Molecular recognition of a Uma2 family endonuclease by a minibinder

The target was a Uma2 family endonuclease from Eubacteriales, possibly a single domain of it: MDKNNLGELLYAPTDVLLTEKDKPQPDIMFISKERLDIITDNYIKGAPDLVIEILSPSTGKWDRVKKSRLYYKHGVKEYWIVDPDYKVIEVFTPGEKNWNLFQSYDAEVILVSPLLSGLEIQLKDIFK

The starting binder had 64 residues: MTISIRQFRELLEGEKGRNSTFLVRVGGMYFLVRVRNDDDDDDDDEYFSIFSKIAEALFAFALQ

The predicted pose of the binder on its target:
Amino acid sequence: MDKNNLGELLYAPTDVLLTEKDKPQPDIMFISKERLDIITDNYIKGAPDLVIEILSPSTGKWDRVKKSRLYYKHGVKEYWIVDPDYKVIEVFTPGEKNWNLFQSYDAEVILVSPLLSGLEIQLKDIFK
Amino acid sequence: MTISIRQFRELLEGEKGRNSTFLVRVGGMYFLVRVRNDDDDDDDDEYFSIFSKIAEALFAFALQ
Repeated sequence: MDKNNLGELLYAPTDVLLTEKDKPQPDIMFISKERLDIITDNYIKGAPDLVIEILSPSTGKWDRVKKSRLYYKHGVKEYWIVDPDYKVIEVFTPGEKNWNLFQSYDAEVILVSPLLSGLEIQLKDIFK
Repeated sequence: MTISIRQFRELLEGEKGRNSTFLVRVGGMYFLVRVRNDDDDDDDDEYFSIFSKIAEALFAFALQ
């Protein structure tokens, strides 16, 4: 059967539940196979392994700062901030007390992910 | 439901302007993508273009 070029679309909850009061909605997230038990019928119960946030004018700067701190606090392993205005992606990994900038990427470079070994994204294709 | 990368691209495009969340399993990897409506923003097309291209790149990576 022809299955190697297909993905599977599954039922998805809407919210990430970090605390009863902190329920962010990342734009894109990755959850490792070993942690799939955090996916419940109603929410993602815990921190994803990778979170990608794409900035927009409707997103308040305080909301972004709050989310960044929340993701670090709860153990997200890799965090991307995508800035459409400056055409940059910043990739962060956890440091001792806060996020460490792993690397800042612009349209002239290929993005790699410490978490997703082998991923290569041509940013010129992203930021056309 | 199973989908190809082309069908995934078409799914995201059809959800443009809606608040929709999808869990996608590809090659044993699990991605959750949230298509959001940003009605208050003139840059909605730029946001969506970047969003969908990143999501598609992850899908393509997971197929390998």

All structures and outcomes described here were computed, and none was measured in an experiment.

The site was broad. The binder's first two strands paired with the target backbone between G7 and L10, and its third strand ran alongside target D27 to I31. Binder R36, in the following loop, reached target D27 and S56. The binder's second helix covered a hydrophobic surface that included target I28, I54, V82, L119 and I126.

The first design combined V26A and A57S. Binder V26 had grazed target L6 and G7, while A57 rested against target I121. The pair was predicted to be beneficial, and this design became the current lead. S57 kept the I121 contact, and binder T21 gained a backbone hydrogen bond to target A12. The strands may have settled differently, but the local contacts offered no clear explanation.

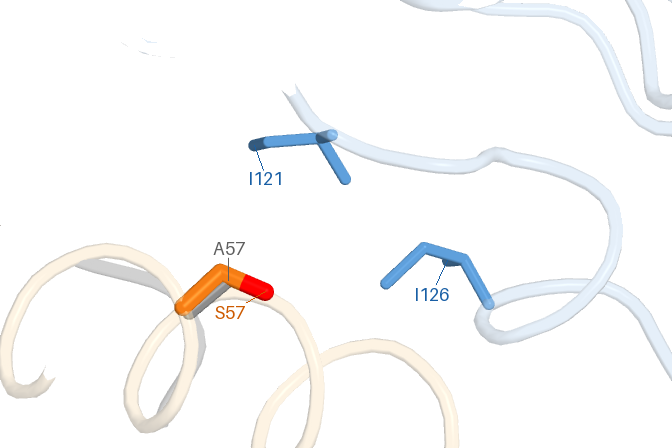
A57S beside target I121 and I126, with the old side chain gray, the new one orange and target residues blue. In every panel, a dashed line is a polar contact in that particular model; a bond that most other predictions lack is treated as absent in the text.

T21S and E46R came next. Binder T21 lay along target A12 to T14, and E46 formed a salt bridge with target K87, close to D85. The design scored below the current lead. R46 paired with D85 instead, while S21 touched only T14. The new salt bridge apparently brought no net benefit, though either replacement could have caused the decline.

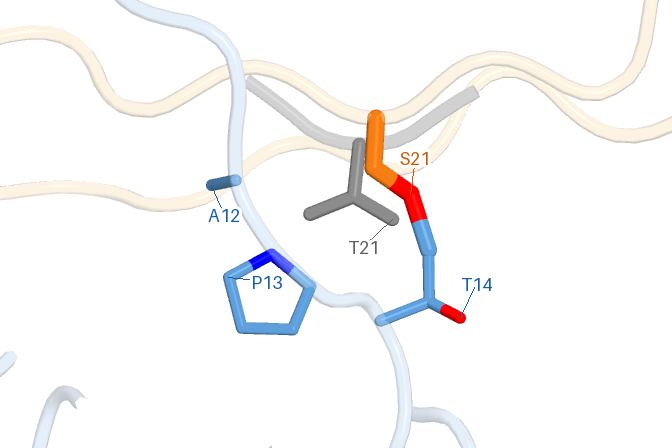
T21S with target A12, P13 and T14.

V33S and D42L altered two lightly engaged binder residues, V33 near target D27 and I28, and D42 near target P57. Together they were predicted to be strongly deleterious. L42 made fuller contact with P57, but S33 lost touch with I28. Serine favors strands less than valine does and may have loosened the fold; the small contact changes alone explained little.

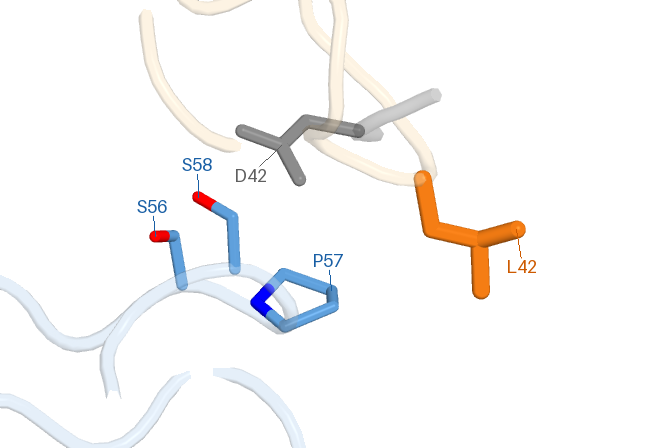
D42L near target S56, P57 and S58.

E46D shortened the binder residue that paired with target K87, and F51I removed an aromatic ring from target I28 and I54. Affinity was expected to fall. D46 found no stable partner, whereas I51 retained both neighbors and added target D27. A branched side chain may have filled this space less well than the ring, although the two effects were not separated.

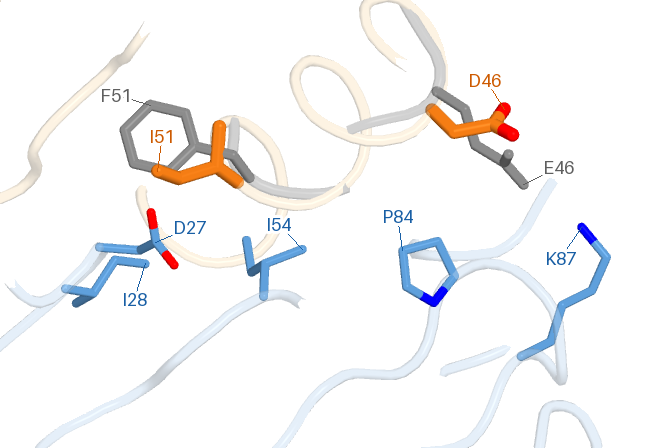
F51I and E46D among target D27, I28, I54, P84 and K87.

Binder M1 lay against target L9, and L32 against target M29 and I31. Replacing them through M1Q and L32D was predicted to be severely damaging. Both kept their backbone hydrogen bonds, but Q1 lost its packing with L9 and D32 its contact with I31. Placing a carboxylate among hydrophobic side chains, where it would shed water without compensation, was the likelier cost.

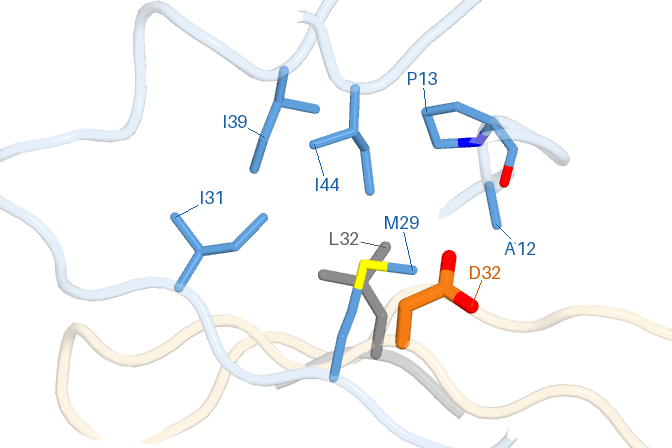
L32D facing target A12, M29, I31, I39 and I44.

Y30L and F61I exchanged aromatic side chains for aliphatic ones. Binder Y30 had touched target K33 and L36, and F61 had spanned target L116 to L119. This design scored far below the current lead. L30 traded K33 for target I39, and I61 reached only G118 and L119, suggesting that one or both surfaces needed the breadth of a ring.

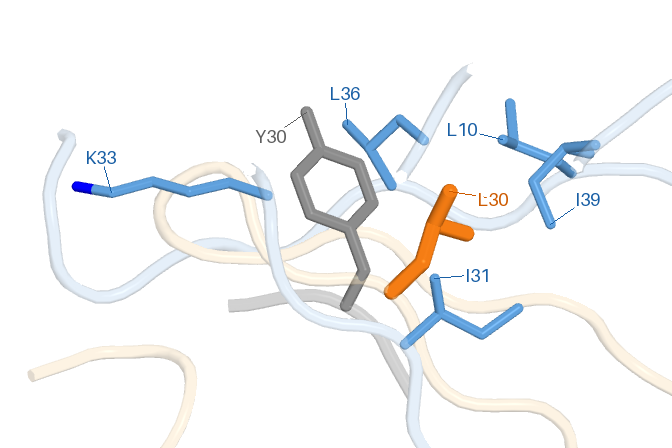
Y30L with target L10, I31, K33, L36 and I39.

The next design carried R25D, R34Y, E46Q and F61Y. Binder R25, R34 and E46 formed salt bridges with target E8, D27 and K87, respectively, and F61 covered the target loop around S117. The combination was predicted to be neutral and was not kept. Those salt bridges vanished and the binder shifted, while Y61 preserved the loop contacts and hydrogen bonded to the S117 backbone. The ion pairs may have been dispensable, or new contacts may have offset their loss.

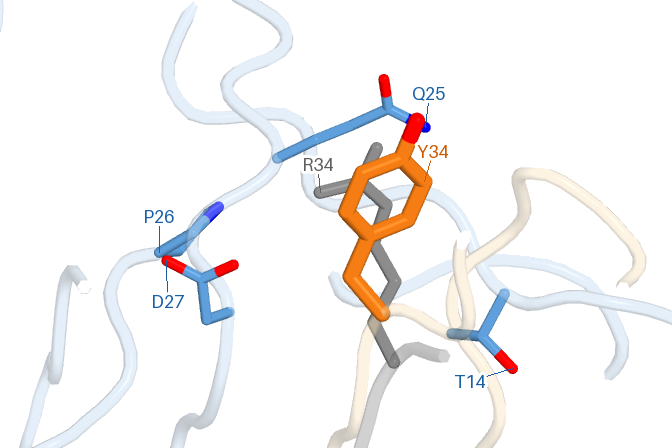
R34Y beside target T14, Q25, P26 and D27.

L32Y, R36S, I54V and L63M were tried together. Binder L32 met target M29 and I31, R36 bridged to target D27, I54 touched target I28, V82 and I126, and L63 lay by target N5 and L6. A large reduction in affinity was expected. Y32 reached additional residues, but S36 disengaged, V54 lost V82 and M63 lost N5. Those losses, or crowding by the tyrosine, probably outweighed the added contact.

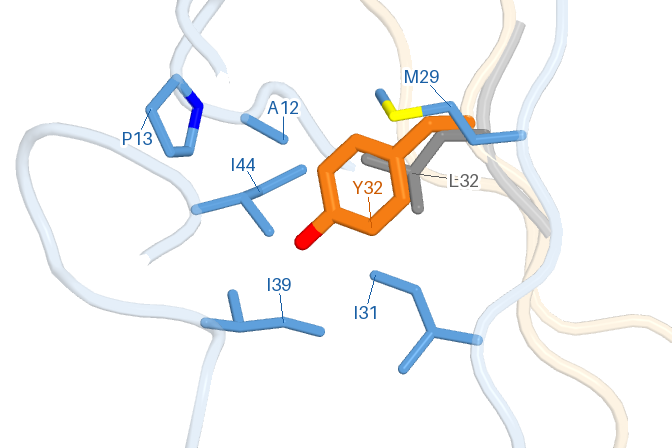
L32Y amid target A12, M29, I31, I39 and I44.

L11F and L63H changed the binder leucines lying against target L9 and against target N5 and L6, respectively. They were predicted to be tolerated, leaving the current lead in place. Both new rings kept those neighbors, and H63 added a hydrogen bond to the L6 backbone. These positions seemed to accept larger side chains without rewarding them.

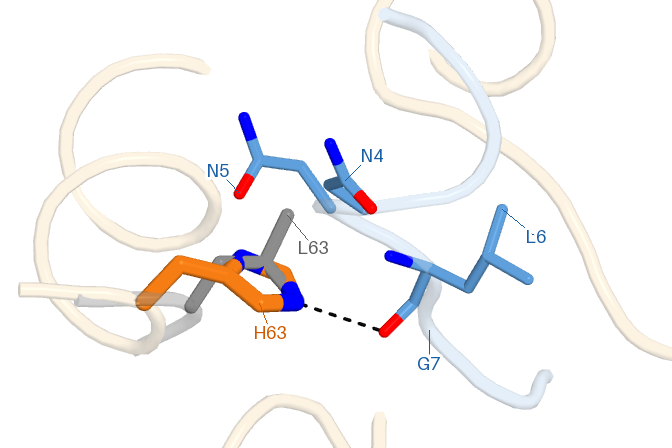
L63H along target N4, N5, L6 and G7.

Another design joined F31Q, D42Q, E46R and F51A. Binder F31 and D42 only brushed target F30 and P57, respectively, while E46 paired with target K87 and F51 sat against target I28 and I54. The predicted effect was strongly deleterious. The binder moved, Q31 and Q42 held no lasting contacts, and R46 turned to target D85. A51 scarcely reached its neighbors, so a gap in the hydrophobic interface was one plausible cause.

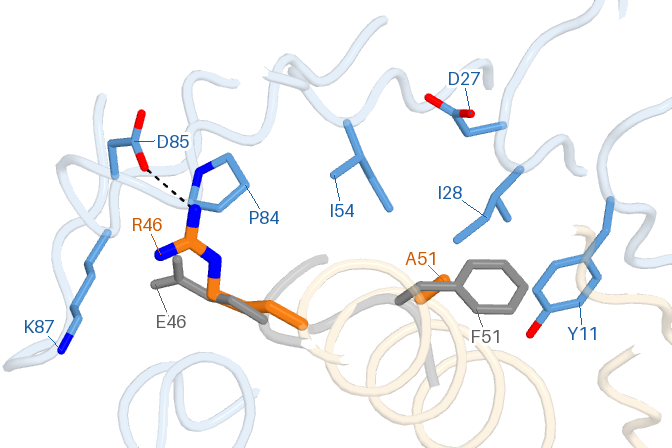
E46R and F51A with target D27, I28, I54, P84, D85 and K87.

F22A and I50V trimmed binder side chains that touched, respectively, target L9 and Y11, and target P84, I126 and F127. The result scored below the current lead. V50 retained all its partners, but A22 lost Y11 and made only glancing contact with L9. The missing phenyl ring was therefore the more evident liability.

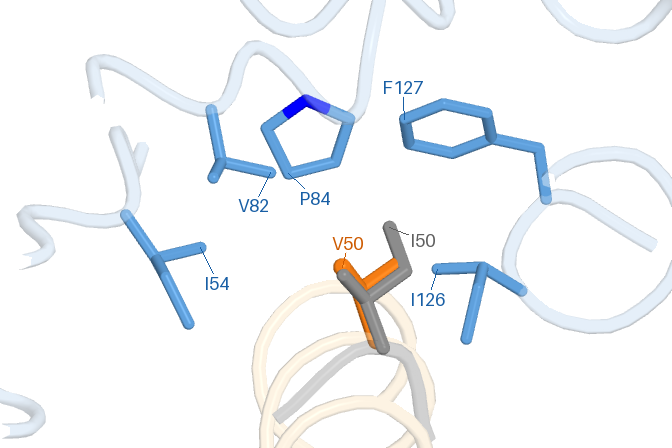
I50V near target V82, P84, I126 and F127.

L32I, R34H, Y47F and K53R followed. Binder L32 touched target M29 and I31, R34 and Y47 both hydrogen bonded to target D27, and K53 bonded to the backbone of target D125. The set was expected to enhance affinity, and it became the current lead. I32 now met target A12, M29 and I44. H34 kept its backbone bond to D27 without the salt bridge, F47 rested against target I54, and R53 bonded to the backbone of target I126. Isoleucine's preference for strands may have helped, but no replacement could be credited alone.

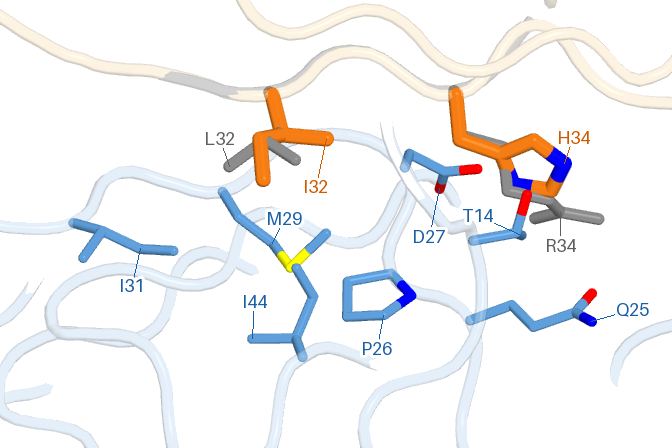
L32I and R34H with target T14, Q25, D27, M29, I31 and I44.

T2R and T21S replaced two binder threonines, one against target L6 and the other along target A12 to T14. The prediction was neutral, and neither was retained. R2 added a salt bridge with target D2, and S21 preserved the hydrogen bonds to A12 and T14. Serine thus seemed adequate here, making E46R the likelier culprit in their earlier pairing, although the background had changed.

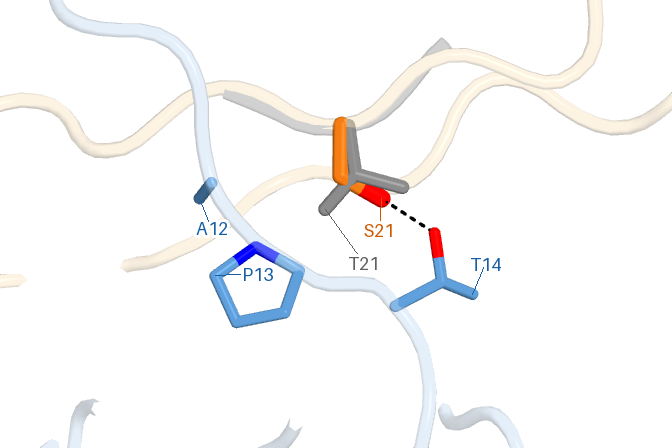
T21S next to target A12, P13 and T14.

In M1H and F47K, the binder gave up hydrophobic residues that touched target L9 and I54, respectively. This design scored about level with the current lead, which stayed. H1 maintained the backbone bond to L9, K47 lay loosely near target L55 and S56, and binder R36 rearranged to gain a salt bridge with target E53. Neither original side chain appeared essential.

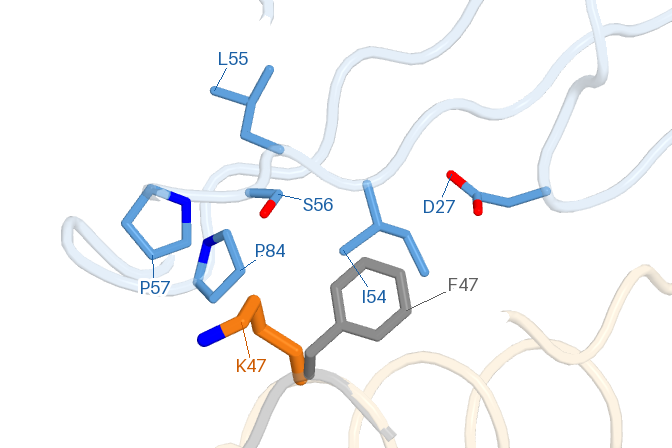
F47K near target D27, I54, L55, S56 and P57.

M1L, I3V, Y30T and F31Q involved two binder strands. M1 and I3 contacted target L9, Y30 lay against target K33 and L36, and F31 against target F30. The combination was predicted to be highly damaging. No reliable binding arrangement emerged, so new contacts could not be assigned. Removing adjacent aromatic residues may have undermined the third strand.

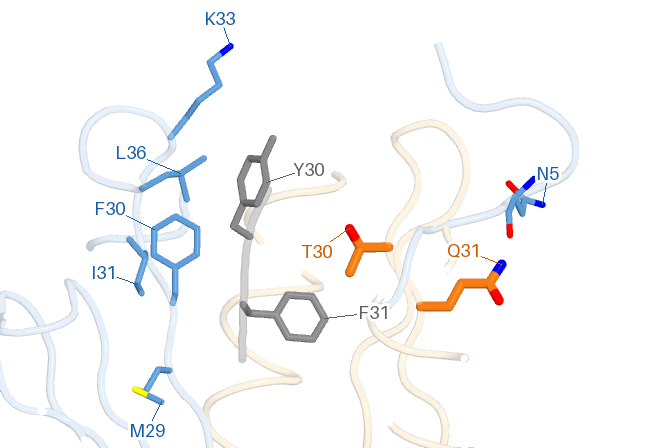
Y30T and F31Q, overlaid on the current lead's pose, with target M29, F30, I31, K33 and L36.

The following design introduced L23I, H34L, I54L and F61L. Binder L23 touched target L10 and I39, H34 met target T14 and D27, I54 sat among target I28, V82 and I126, and F61 covered target L116 to L119. It scored far below the current lead. I23 and L34 kept their partners, but L54 lost I28 and L61 lost S117. As with I54V and F61I, side-chain shape may have mattered more than hydrophobicity alone.

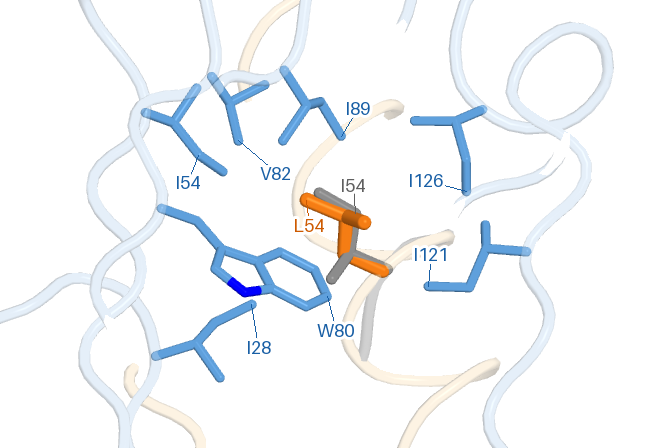
I54L within reach of target I28, V82, I121 and I126.

I3V, T21S, M29L and F47Y were conservative replacements of binder residues touching target L9, A12 to T14, F30 and I54, in that order. They were predicted to be tolerated and were not carried forward. V3 and L29 kept their contacts, S21 kept its hydrogen bonds, and Y47 touched the target only lightly. This suggested that I3V had contributed little to the earlier loss of a defined complex.

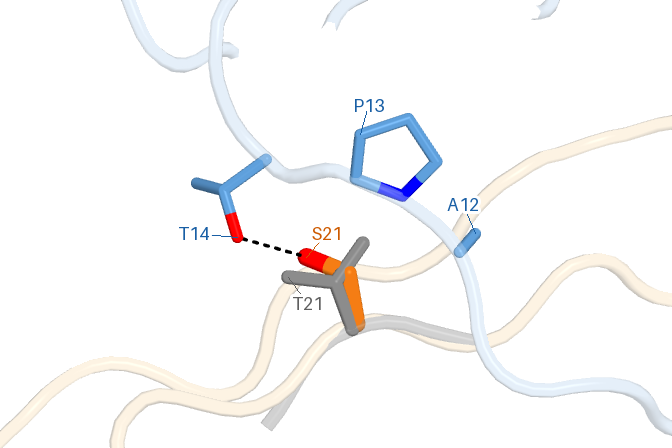
T21S alongside target A12, P13 and T14.

R36N and F51E both bordered target D27. Binder R36 formed a salt bridge with it, and F51 lay against it and target I28 and I54. The pair was expected to reduce affinity. N36 still hydrogen bonded to D27 but no longer reached target S56, while E51 brought its negative charge close to D27. Repulsion and a poor match to the isoleucines probably contributed.

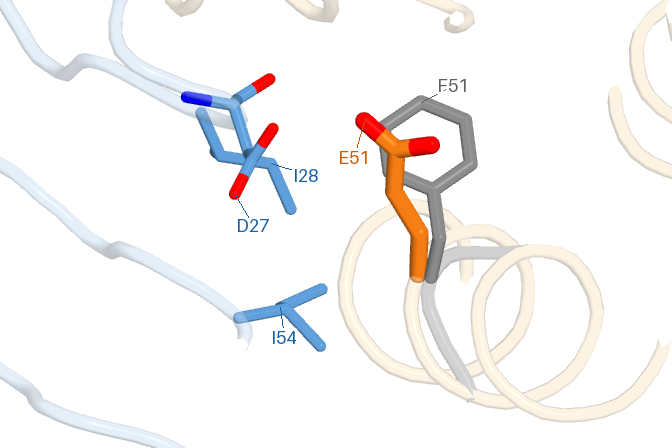
E51, from F51E, beside target D27, I28 and I54.

D40R and F59S changed a binder loop residue that skimmed target S58 and a helix residue lying against target G7. A strongly deleterious effect was predicted. R40 remained peripheral, whereas S59 touched target L6 instead and the binder's first strand made new backbone pairings. Glycine leaves room for a neighboring ring, and removing F59 may have unsettled this corner.

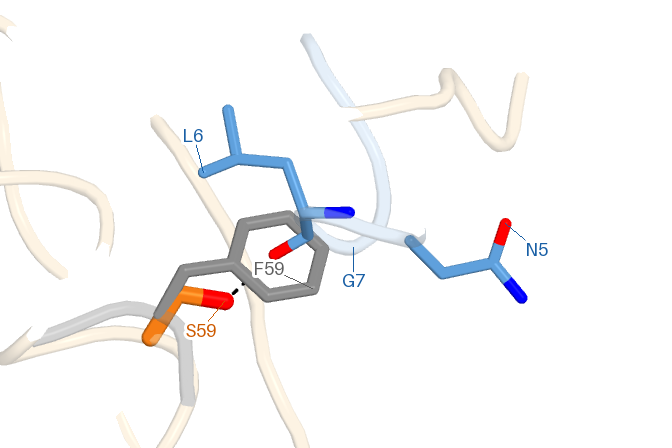
F59S near target N5, L6 and G7.

The best design overall, which scored above the start, carried V26A, A57S, L32I, R34H, Y47F and K53R: MTISIRQFRELLEGEKGRNSTFLVRAGGMYFIVHVRNDDDDDDDDEFFSIFSRIAESLFAFALQ

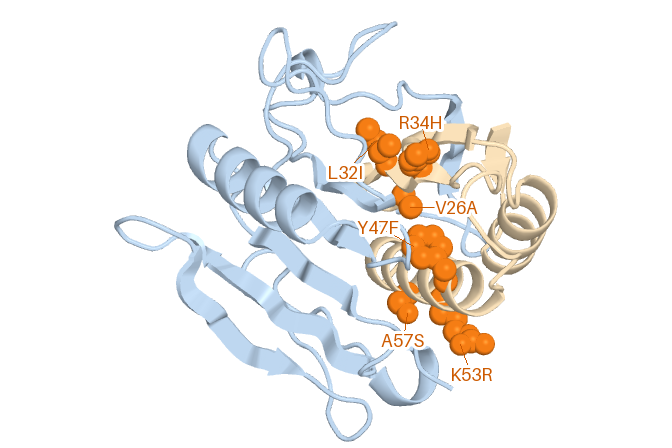
The final complex, with the target pale blue, the binder pale orange and side chains that differ from the start as orange spheres.

For this target, the predictions favored backbone pairing along both G7 to A12 and D27 to I31, supported by well-fitted hydrophobic side chains. On the binder, that meant isoleucine at 32 against target M29 and I44, phenylalanine at 51 and isoleucine at 54 around target I28, and an aromatic ring at 61 over target L116 to L119. They also favored keeping binder F22, Y30, F31, V33, R36 and F59, although every inference came from combined replacements. Binder positions 1, 2, 11, 21, 47 and 63 were more permissive, and added salt bridges brought no evident gain. The predictions argued against acidic residues at binder positions 32 and 51, and against shrinking the aromatic side chains that covered the target's strands and its L116 to L119 loop.